# Side-chain changes in a minibinder against a Sel1 repeat protein

The target is a Sel1 repeat family protein from Hominifimenecus microfluidus.

Target sequence: MAAEQGHAQAQYATALSYLYGDGTTVDYGQAFYWMEKAAGQGEFRSQYELGNLYYEGNGTPVKYEQALYWYEKSAQQGKTDAQLACGLMYLNGLGTPENNEKALYWLEKAGTPNSRMSLSGNREAQTCCGVMYSEGRGTAVNKEKAFYWYEKAAENGDQYAMLQCYVMYTMGIGTKMDREKARY

Starting binder sequence: MSREEFEEIAEKLFRAMQDPNSDEALEYGYSLVEPIGDPEEIEDLLHEVFRRHMPLLRENFLRFRRRR

Predicted structure:
Amino acid sequence: MAAEQGHAQAQYATALSYLYGDGTTVDYGQAFYWMEKAAGQGEFRSQYELGNLYYEGNGTPVKYEQALYWYEKSAQQGKTDAQLACGLMYLNGLGTPENNEKALYWLEKAGTPNSRMSLSGNREAQTCCGVMYSEGRGTAVNKEKAFYWYEKAAENGDQYAMLQCYVMYTMGIGTKMDREKARY
Amino acid sequence: MSREEFEEIAEKLFRAMQDPNSDEALEYGYSLVEPIGDPEEIEDLLHEVFRRHMPLLRENFLRFRRRR
């Protein structure tokens, strides 16, 4: 089969079949084996999924340092979900000491539109960036940048960001006061 | 506001923000924060609500994402 002959995309597809039991029974050991092969060849979706396998301990013991390693490989290739995972792991000290600067770096990447992966950016990352700029986590406090990120998340339907935008508009924080626009 | 009022409002906002149909939840959220009036108190409240959401956010994206 193509997976046995080293084709990374076929290895990824095989791994997914074992992960979800599509055409076979669920087998995390086989999912891990094929994911590792594809990830080792630089297949970015497999790198993200291998990170997930280490994070959850599926086919492997839980190993947060290894999860972060593979998430970062995938994130460097623009995988938005991996960028979010890296950001959250640095923010919470999972597999690494807490590092708000690195957390913000990856969260800004995840929140930025990427024609390869995400046209609107990840809204959860956008909200996180809003909070981080508002509180000065990994950055100096900057309410204008906080509003920018909250507005992006609100446009993507994030309810927390919508409420934050409401407050900032009505109180003139990081933007001009505009009670009428705050309702939208 | 008192610590007890803060915690009560934070819990109400957190539960309201769990509803995926956002229009009613958002209007309810507005009704909870408008009477406070003080932007710093409101901002602290919203950051607390977000902090309570962070564990769910991590769980939702890493493994058991629903098909979209």
């Amino acid at each position: 089969m193509a997976a046995e002959q080293g084709h990374a995309q076929a290895q990824y597809a095989t791994a997914l079949s074992y992960l979800y039991g599509d055409g076979t029974t669920v087998d995390y050991g086989q999912a891990f084996y094929w994911m590792e092969k594809a990830a080792g060849q630089g297949e970015f979706r497999s790198q993200y999924e291998l990170g997930n396998l280490y994070y959850e301990g599926n086919g492997t013991p839980v190993k947060y340092e290894q999860a972060l390693y593979w998430y970062e490989k995938s994130a460097q290739q623009g995988k938005t979900d991996a960028q979010l995972a890296c950001g959250l792991m640095y923010l919470n000290g999972l597999g690494t000491p807490e590092n708000n600067e690195k957390a913000l770096y990856w969260l800004e990447k995840a929140g930025t539109p990427n024609s390869r992966m995400s046209l609107s950016g990840n809204r959860e990352a956008q909200t996180c960036c809003g909070v981080m700029y508002s509180e000065g986590r990994g950055t100096a406090v900057n309410k204008e940048k906080a509003f920018y990120w909250y507005e992006k998340a609100a446009e993507n339907g994030d309810q927390y960001a919508m409420l934050q935008c409401y407050v900032m508009y009505t109180m003139g924080i990081g933007t001009k006061m505009d009670r009428e626009k705050a309702r939208y | 506001m008192s610590r007890e009022e803060f915690e009560e409002i934070a819990e109400k906002l957190f539960r309201a923000m769990q509803d995926p149909n956002s229009d009613e939840a958002l209007e309810y959220g507005y009704s909870l924060v408008e009477p406070i009036g003080d932007p710093e108190e409101i901002e602290d409240l919203l950051h607390e609500v977000f902090r309570r959401h962070m564990p769910l956010l991590r769980e939702n994206f890493l493994r058991f994402r629903r098909r979209r």

All structures and binding outcomes described here are computed predictions, not measurements.

## Leu57 to Ala and Phe61 to Met

In the binder's third helix, Leu57 rests against target Glu124, and Phe61 against target Leu84, Ala85 and Leu88. The variant is expected to bind about as well as the starting design, which remains the current lead. Ala57 makes no lasting contact, while Met61 reaches target Tyr55, Ala85 and Leu88, suggesting that a flexible hydrophobic chain can replace the ring.

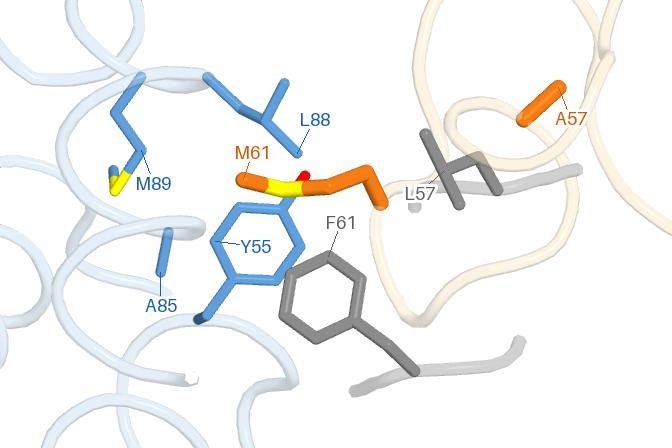
Leu57 to Ala and Phe61 to Met near target Tyr55, Ala85 and Leu88, with old side chains gray, new ones orange and target residues blue. These views use one predicted model apiece and draw its polar contacts as dashes; the text counts only contacts that most of the models share.

## Arg58 to Phe and Arg63 to Ile

Binder Arg58 hydrogen-bonds to target Tyr55 and touches Leu94; loop residue Arg63 has no stable partner. Predicted binding is essentially unchanged, and neither change is kept. Phe58 lies against target Tyr55, Leu88 and Leu94, perhaps offsetting the lost hydrogen bond, while Ile63 stays unengaged.

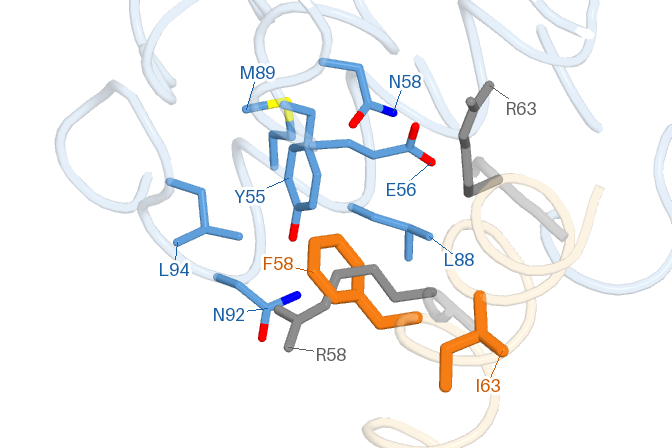
Arg58 to Phe and Arg63 to Ile, with target Tyr55, Leu88 and Leu94.

## Met17 to Ile and Gly29 to Gln

Met17, in the binder's first helix, contacts target Gln159 and Tyr160, while Gly29 in the second grazes target Leu163. This variant is expected to be a weaker binder and has no reliable docked structure. Branching at 17 or added bulk at 29 may crowd the interface.

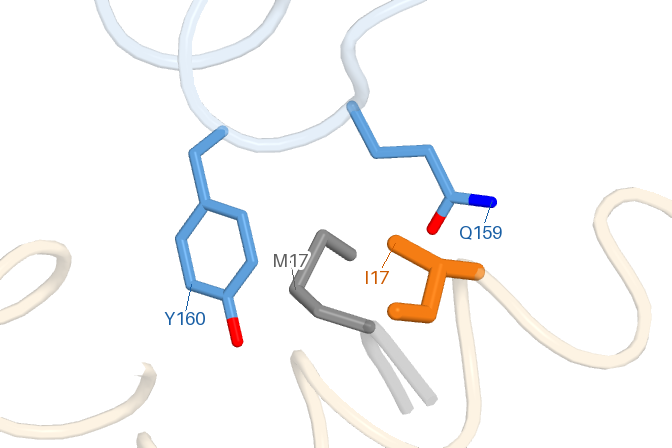
Met17 to Ile beside target Gln159 and Tyr160.

## Leu13 to Asn and Phe61 to Tyr

First-helix Leu13 lightly touches target Leu163, and Phe61 covers the target's hydrophobic patch around Leu88. A weaker binder is expected, with its placement uncertain. Polar Asn13 may disturb the binder's own packing, though its effect is not isolated.

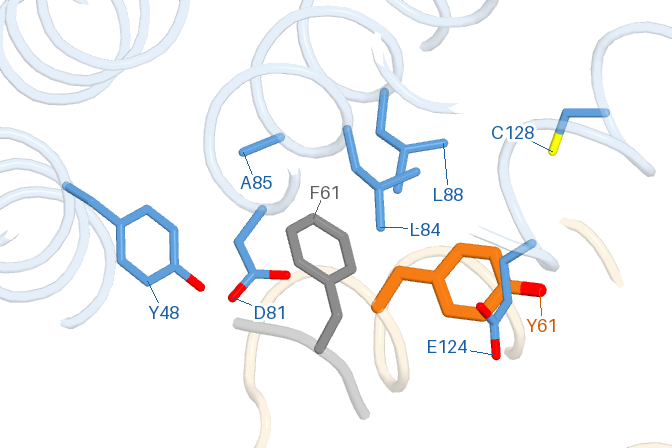
Phe61 to Tyr near target Asp81, Leu84, Ala85 and Leu88.

## Glu43 to Lys and Phe61 to Leu

Third-helix Glu43 hydrogen-bonds to target Ser134 and forms a salt bridge with Lys143; Phe61 sits on target Leu84, Ala85 and Leu88. The pair is expected to make a weaker binder, and no convincing complex emerges. Lys43 could be repelled by target Lys143, and Leu61 may fit less well.

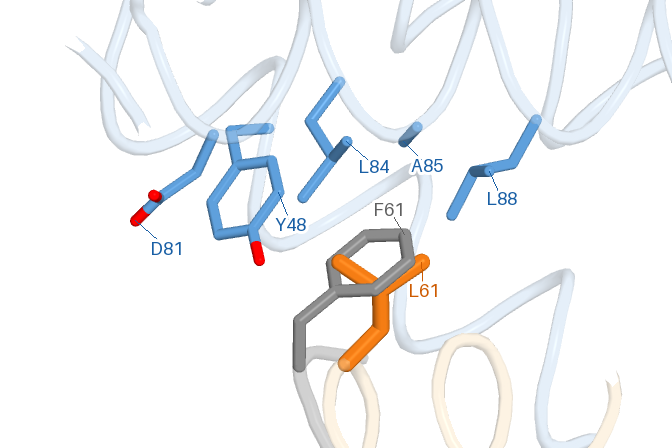
Phe61 to Leu near target Leu84, Ala85 and Leu88.

## Tyr30 to Asp and Arg63 to His

Tyr30, in the binder's second helix, leans on target Leu163 and Tyr166, whereas Arg63 is free. The result is expected to be a weaker binder, without a dependable orientation. Short, negatively charged Asp probably suits these large side chains poorly.

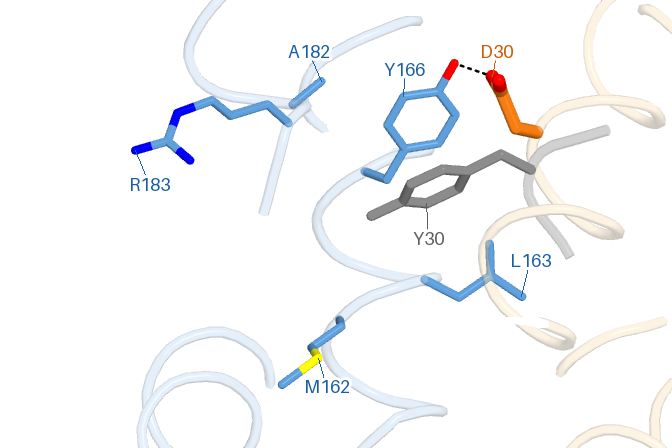
Tyr30 to Asp near target Leu163 and Tyr166.

## Leu57 to Tyr and Phe61 to Tyr

These changes replace the binder side chains touching target Glu124 and the Leu88 patch. Expected binding is comparable, so the current lead stands. Tyr57 still meets target Glu124, Tyr61 hydrogen-bonds to target Asp81, and binder Arg65 gains a salt bridge to target Glu49. Tyr61 can thus be accommodated, which points toward Asn13 in the earlier pairing.

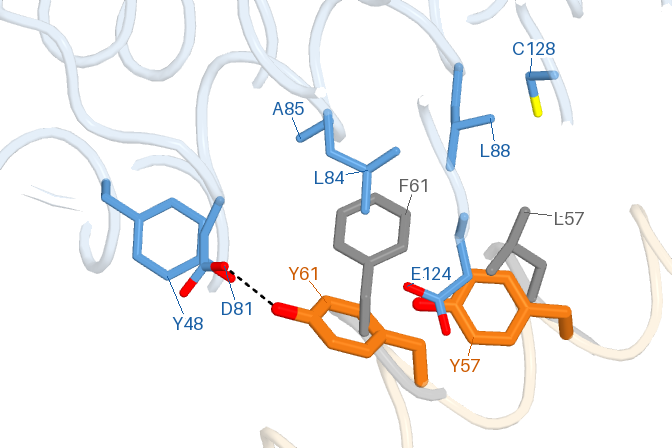
Leu57 to Tyr and Phe61 to Tyr near target Asp81, Leu88 and Glu124.

## Met17 to Ser and Arg65 to Lys

Binder Met17 touches target Gln159 and Tyr160, and loop residue Arg65 skims target Tyr48 and Asp81. The variant is expected to be neither stronger nor weaker and is not retained. Ser17 has no persistent contact, Lys65 only brushes target Tyr48, and binder Glu43 loses its bond to target Ser134. The Met17 contacts appear dispensable.

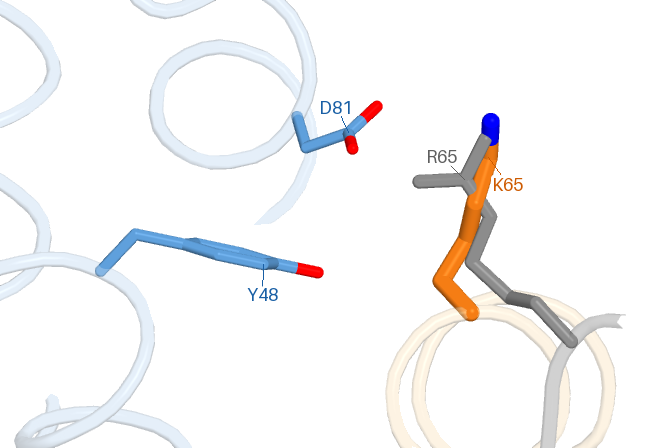
Arg65 to Lys near target Tyr48 and Asp81.

## Met17 to Asp and Glu34 to Phe

Binder Met17 adjoins target Gln159 and Tyr160, while loop residue Glu34 touches and hydrogen-bonds to target Tyr166. A weaker binder is expected, and its position is unresolved. Since Ser17 is tolerated, the cause may be negative charge near target Asp158 or the bulky ring at 34.

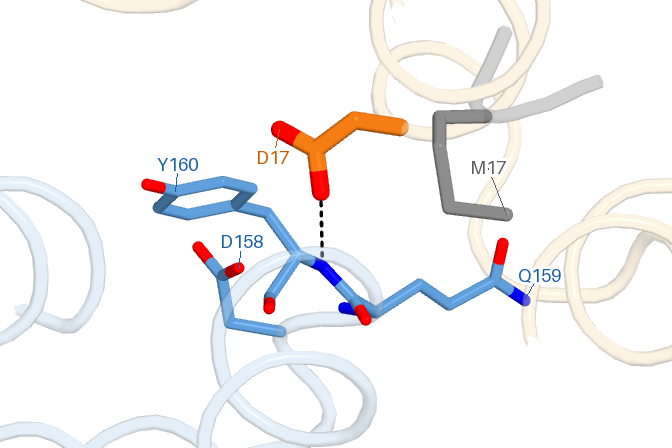
Met17 to Asp near target Asp158, Gln159 and Tyr160.

## Leu26 to Thr and Phe50 to Leu

Second-helix Leu26 meets target Met162, and third-helix Phe50 spans target Thr127, Cys128 and Val131. This design is expected to be a weaker binder, with no trustworthy binding mode. Both replacements are smaller and probably leave hydrophobic surface uncovered.

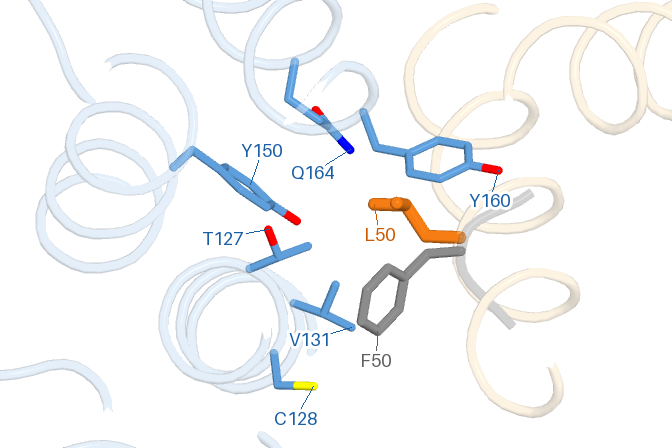
Phe50 to Leu near target Thr127, Cys128 and Val131.

## Met17 to Phe and Leu46 to Phe

Binder Met17 borders target Gln159 and Tyr160, and third-helix Leu46 nestles against target Leu163 and Gln164. The expectation is a weaker binder, whose docking is uncertain. Either rigid ring could be too large for this stretch of target helix.

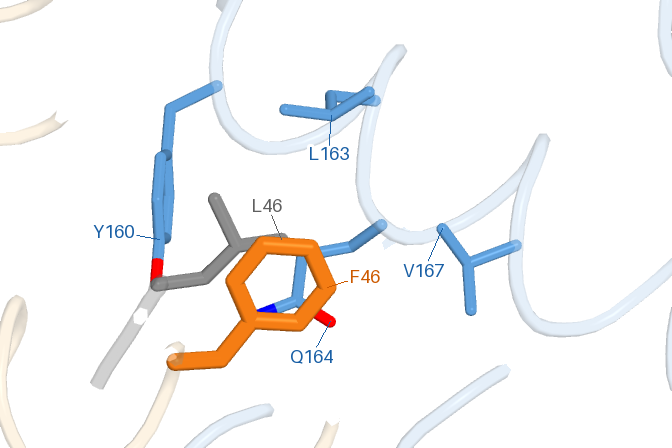
Leu46 to Phe near target Tyr160, Leu163, Gln164 and Val167.

## His47 to Arg and Arg58 to Gln

In the binder's third helix, His47 hydrogen-bonds to target Ser134 and Glu135, and Arg58 to target Tyr55. Predicted strength stays level, leaving the current lead in place. Arg47 forms a salt bridge with target Glu135 and Gln58 hydrogen-bonds to target Asn92, while binder Glu43 releases target Ser134. The polar exchanges seem to balance.

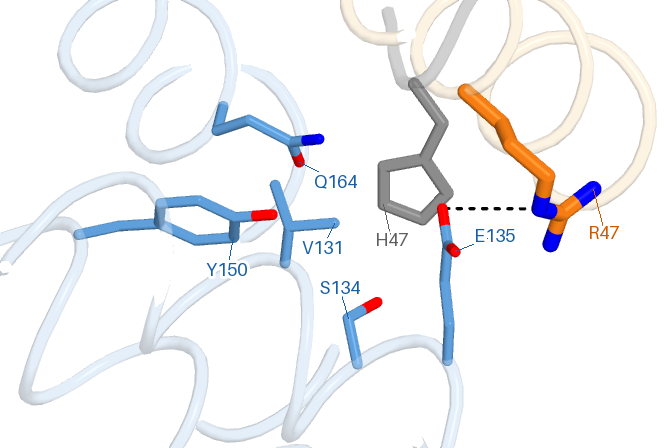
His47 to Arg near target Ser134 and Glu135.

## Glu27 to Pro and Ile42 to Leu

Binder Glu27 forms a salt bridge with target Arg183, and third-helix Ile42 contacts target Val167. The variant is expected to be a weaker binder and cannot be placed reliably. Proline removes the charge and likely distorts the second helix, though Leu42 may also contribute.

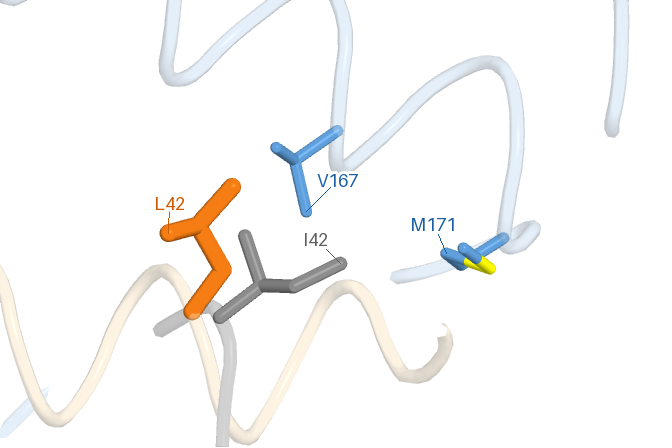
Ile42 to Leu near target Val167 and Met171.

## Phe14 to Leu and Leu62 to Ile

First-helix Phe14 has no regular target contact, while Leu62, late in the third helix, touches target Tyr55. A weaker binder is expected, with an ill-defined complex. The contacts do not explain this, although Phe14 may support the binder's fold.

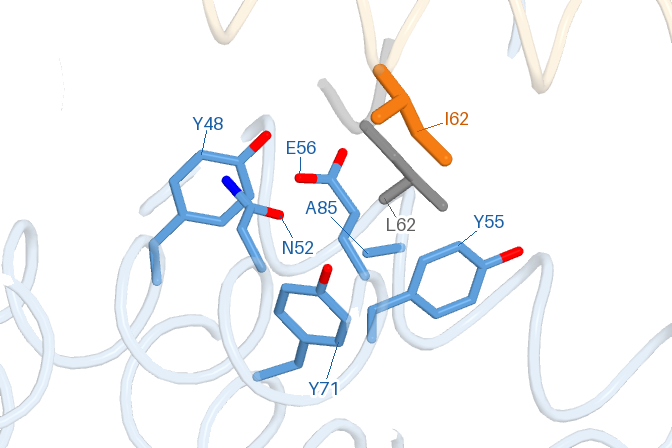
Leu62 to Ile near target Tyr55 and Tyr71.

## Glu27 to Leu and Glu34 to Tyr

Binder Glu27 pairs with target Arg183, and Glu34 hydrogen-bonds to target Tyr166. Together the changes are expected to give a weaker binder, lacking a credible docked arrangement. Losing negative charge near target Arg183 or adding a ring at 34 may be responsible.

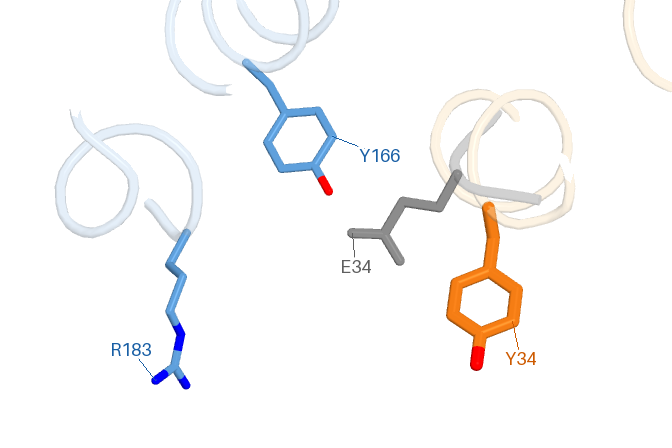
Glu34 to Tyr near target Tyr166 and Arg183.

## Glu34 to Asp and Glu43 to Gln

Binder Glu34 engages target Tyr166, and Glu43 engages target Ser134 and Lys143. This variant is expected to be a much stronger binder and becomes the current lead, carrying both changes forward.

Asp34 only grazes target Arg179, while Gln43 hydrogen-bonds to target Gln164. Binder Leu13, Leu57 and Arg58 gain contacts with target Leu163, Leu88 and Asn92, respectively, although His47 loses its hydrogen bond to target Glu135. A neutral amide at 43 and a shorter acid at 34 may let the helices seat more closely, but their contributions cannot be separated.

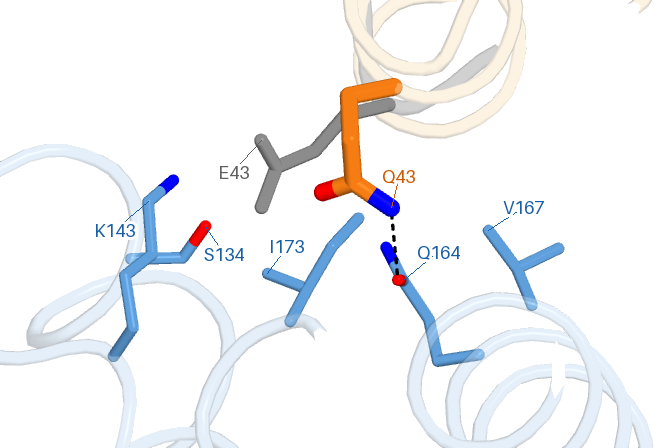
Glu43 to Gln near target Ser134, Lys143 and Gln164.

## Leu26 to Met and Tyr30 to Lys

In the current lead's second helix, Leu26 touches target Gln159 and Met162, and Tyr30 touches target Leu163 and Tyr166. A stronger binder is expected, and this variant becomes the current lead.

Met26 contacts target Met162 and Leu163, and Lys30 lies along target Tyr166. Binder Gln43 also reaches target Ile173, and Met54 reaches target Leu88. Flexible Met may take over the coverage of Leu163, while Lys, unlike Asp, offers a long hydrocarbon stem to Tyr166.

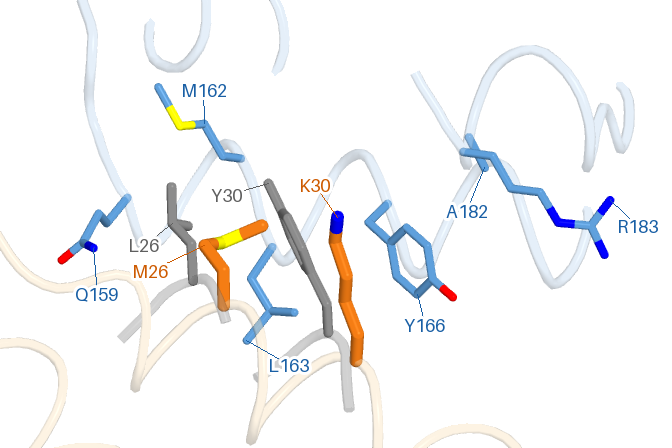
Leu26 to Met and Tyr30 to Lys near target Met162, Leu163 and Tyr166.

## Arg65 to Leu and Arg66 to Tyr

In the current lead's tail, Arg65 forms salt bridges with target Glu49 and Glu56, while Arg66 has no fixed partner. The variant is expected to be a weaker binder and is discarded. Leu65 touches target Asn52 and Tyr66 touches target Glu56, apparently too little to replace the charge pairing. Distant contacts also shift: binder Leu13 leaves target Leu163, while Asp34 gains a hydrogen bond to target Tyr166.

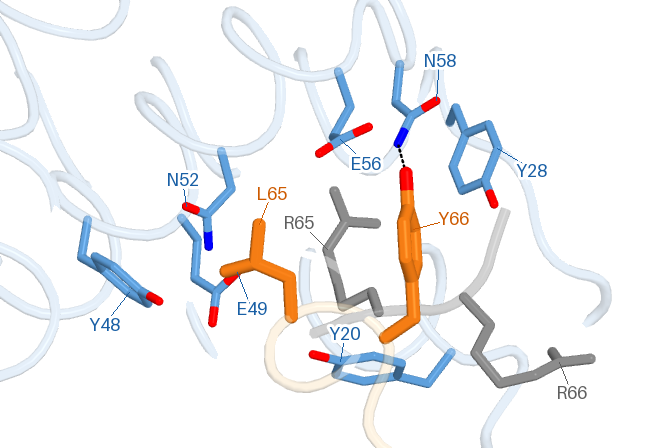
Arg65 to Leu and Arg66 to Tyr near target Glu49, Asn52 and Glu56.

## The final design

The best design combines Leu26 to Met, Tyr30 to Lys, Glu34 to Asp and Glu43 to Gln. It is expected to be a much stronger binder than the starting design, and its interface is modelled with confidence.

Final binder sequence: MSREEFEEIAEKLFRAMQDPNSDEAMEYGKSLVDPIGDPEEIQDLLHEVFRRHMPLLRENFLRFRRRR

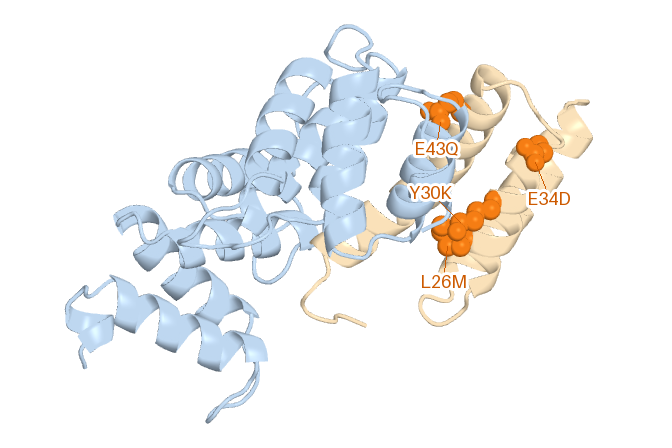
The final complex, with the target pale blue, the binder pale orange and changed side chains as orange spheres.

## What the target wants from a binder

The predictions favor a hydrophobic stripe along the binder's third helix. Ile42 and Leu46 cover the target around Leu163, Val167 and Met171, Phe50 covers Thr127, Cys128, Val131 and Tyr160, and Met54, Leu57 and Phe61 gather around Leu88. Binder positions 57, 58 and 61 accept some variety. On the second helix, long, flexible Met26 and Lys30 suit target Met162, Leu163 and Tyr166.

The favored polar residues are a neutral amide at binder position 43 facing target Ser134 and Gln164, His or Arg at 47 near target Glu135, a short acid at 34, and Arg65 beside target Glu49 and Glu56.

Because changes come in pairs, individual warnings are tentative. The predictions argue against Lys at binder position 43, Asp at 30, rings at 34 or 46, smaller side chains at 26 or 50, polar Asn at 13, replacing Glu27 with Pro or Leu, and stripping positive charge from 65 and 66.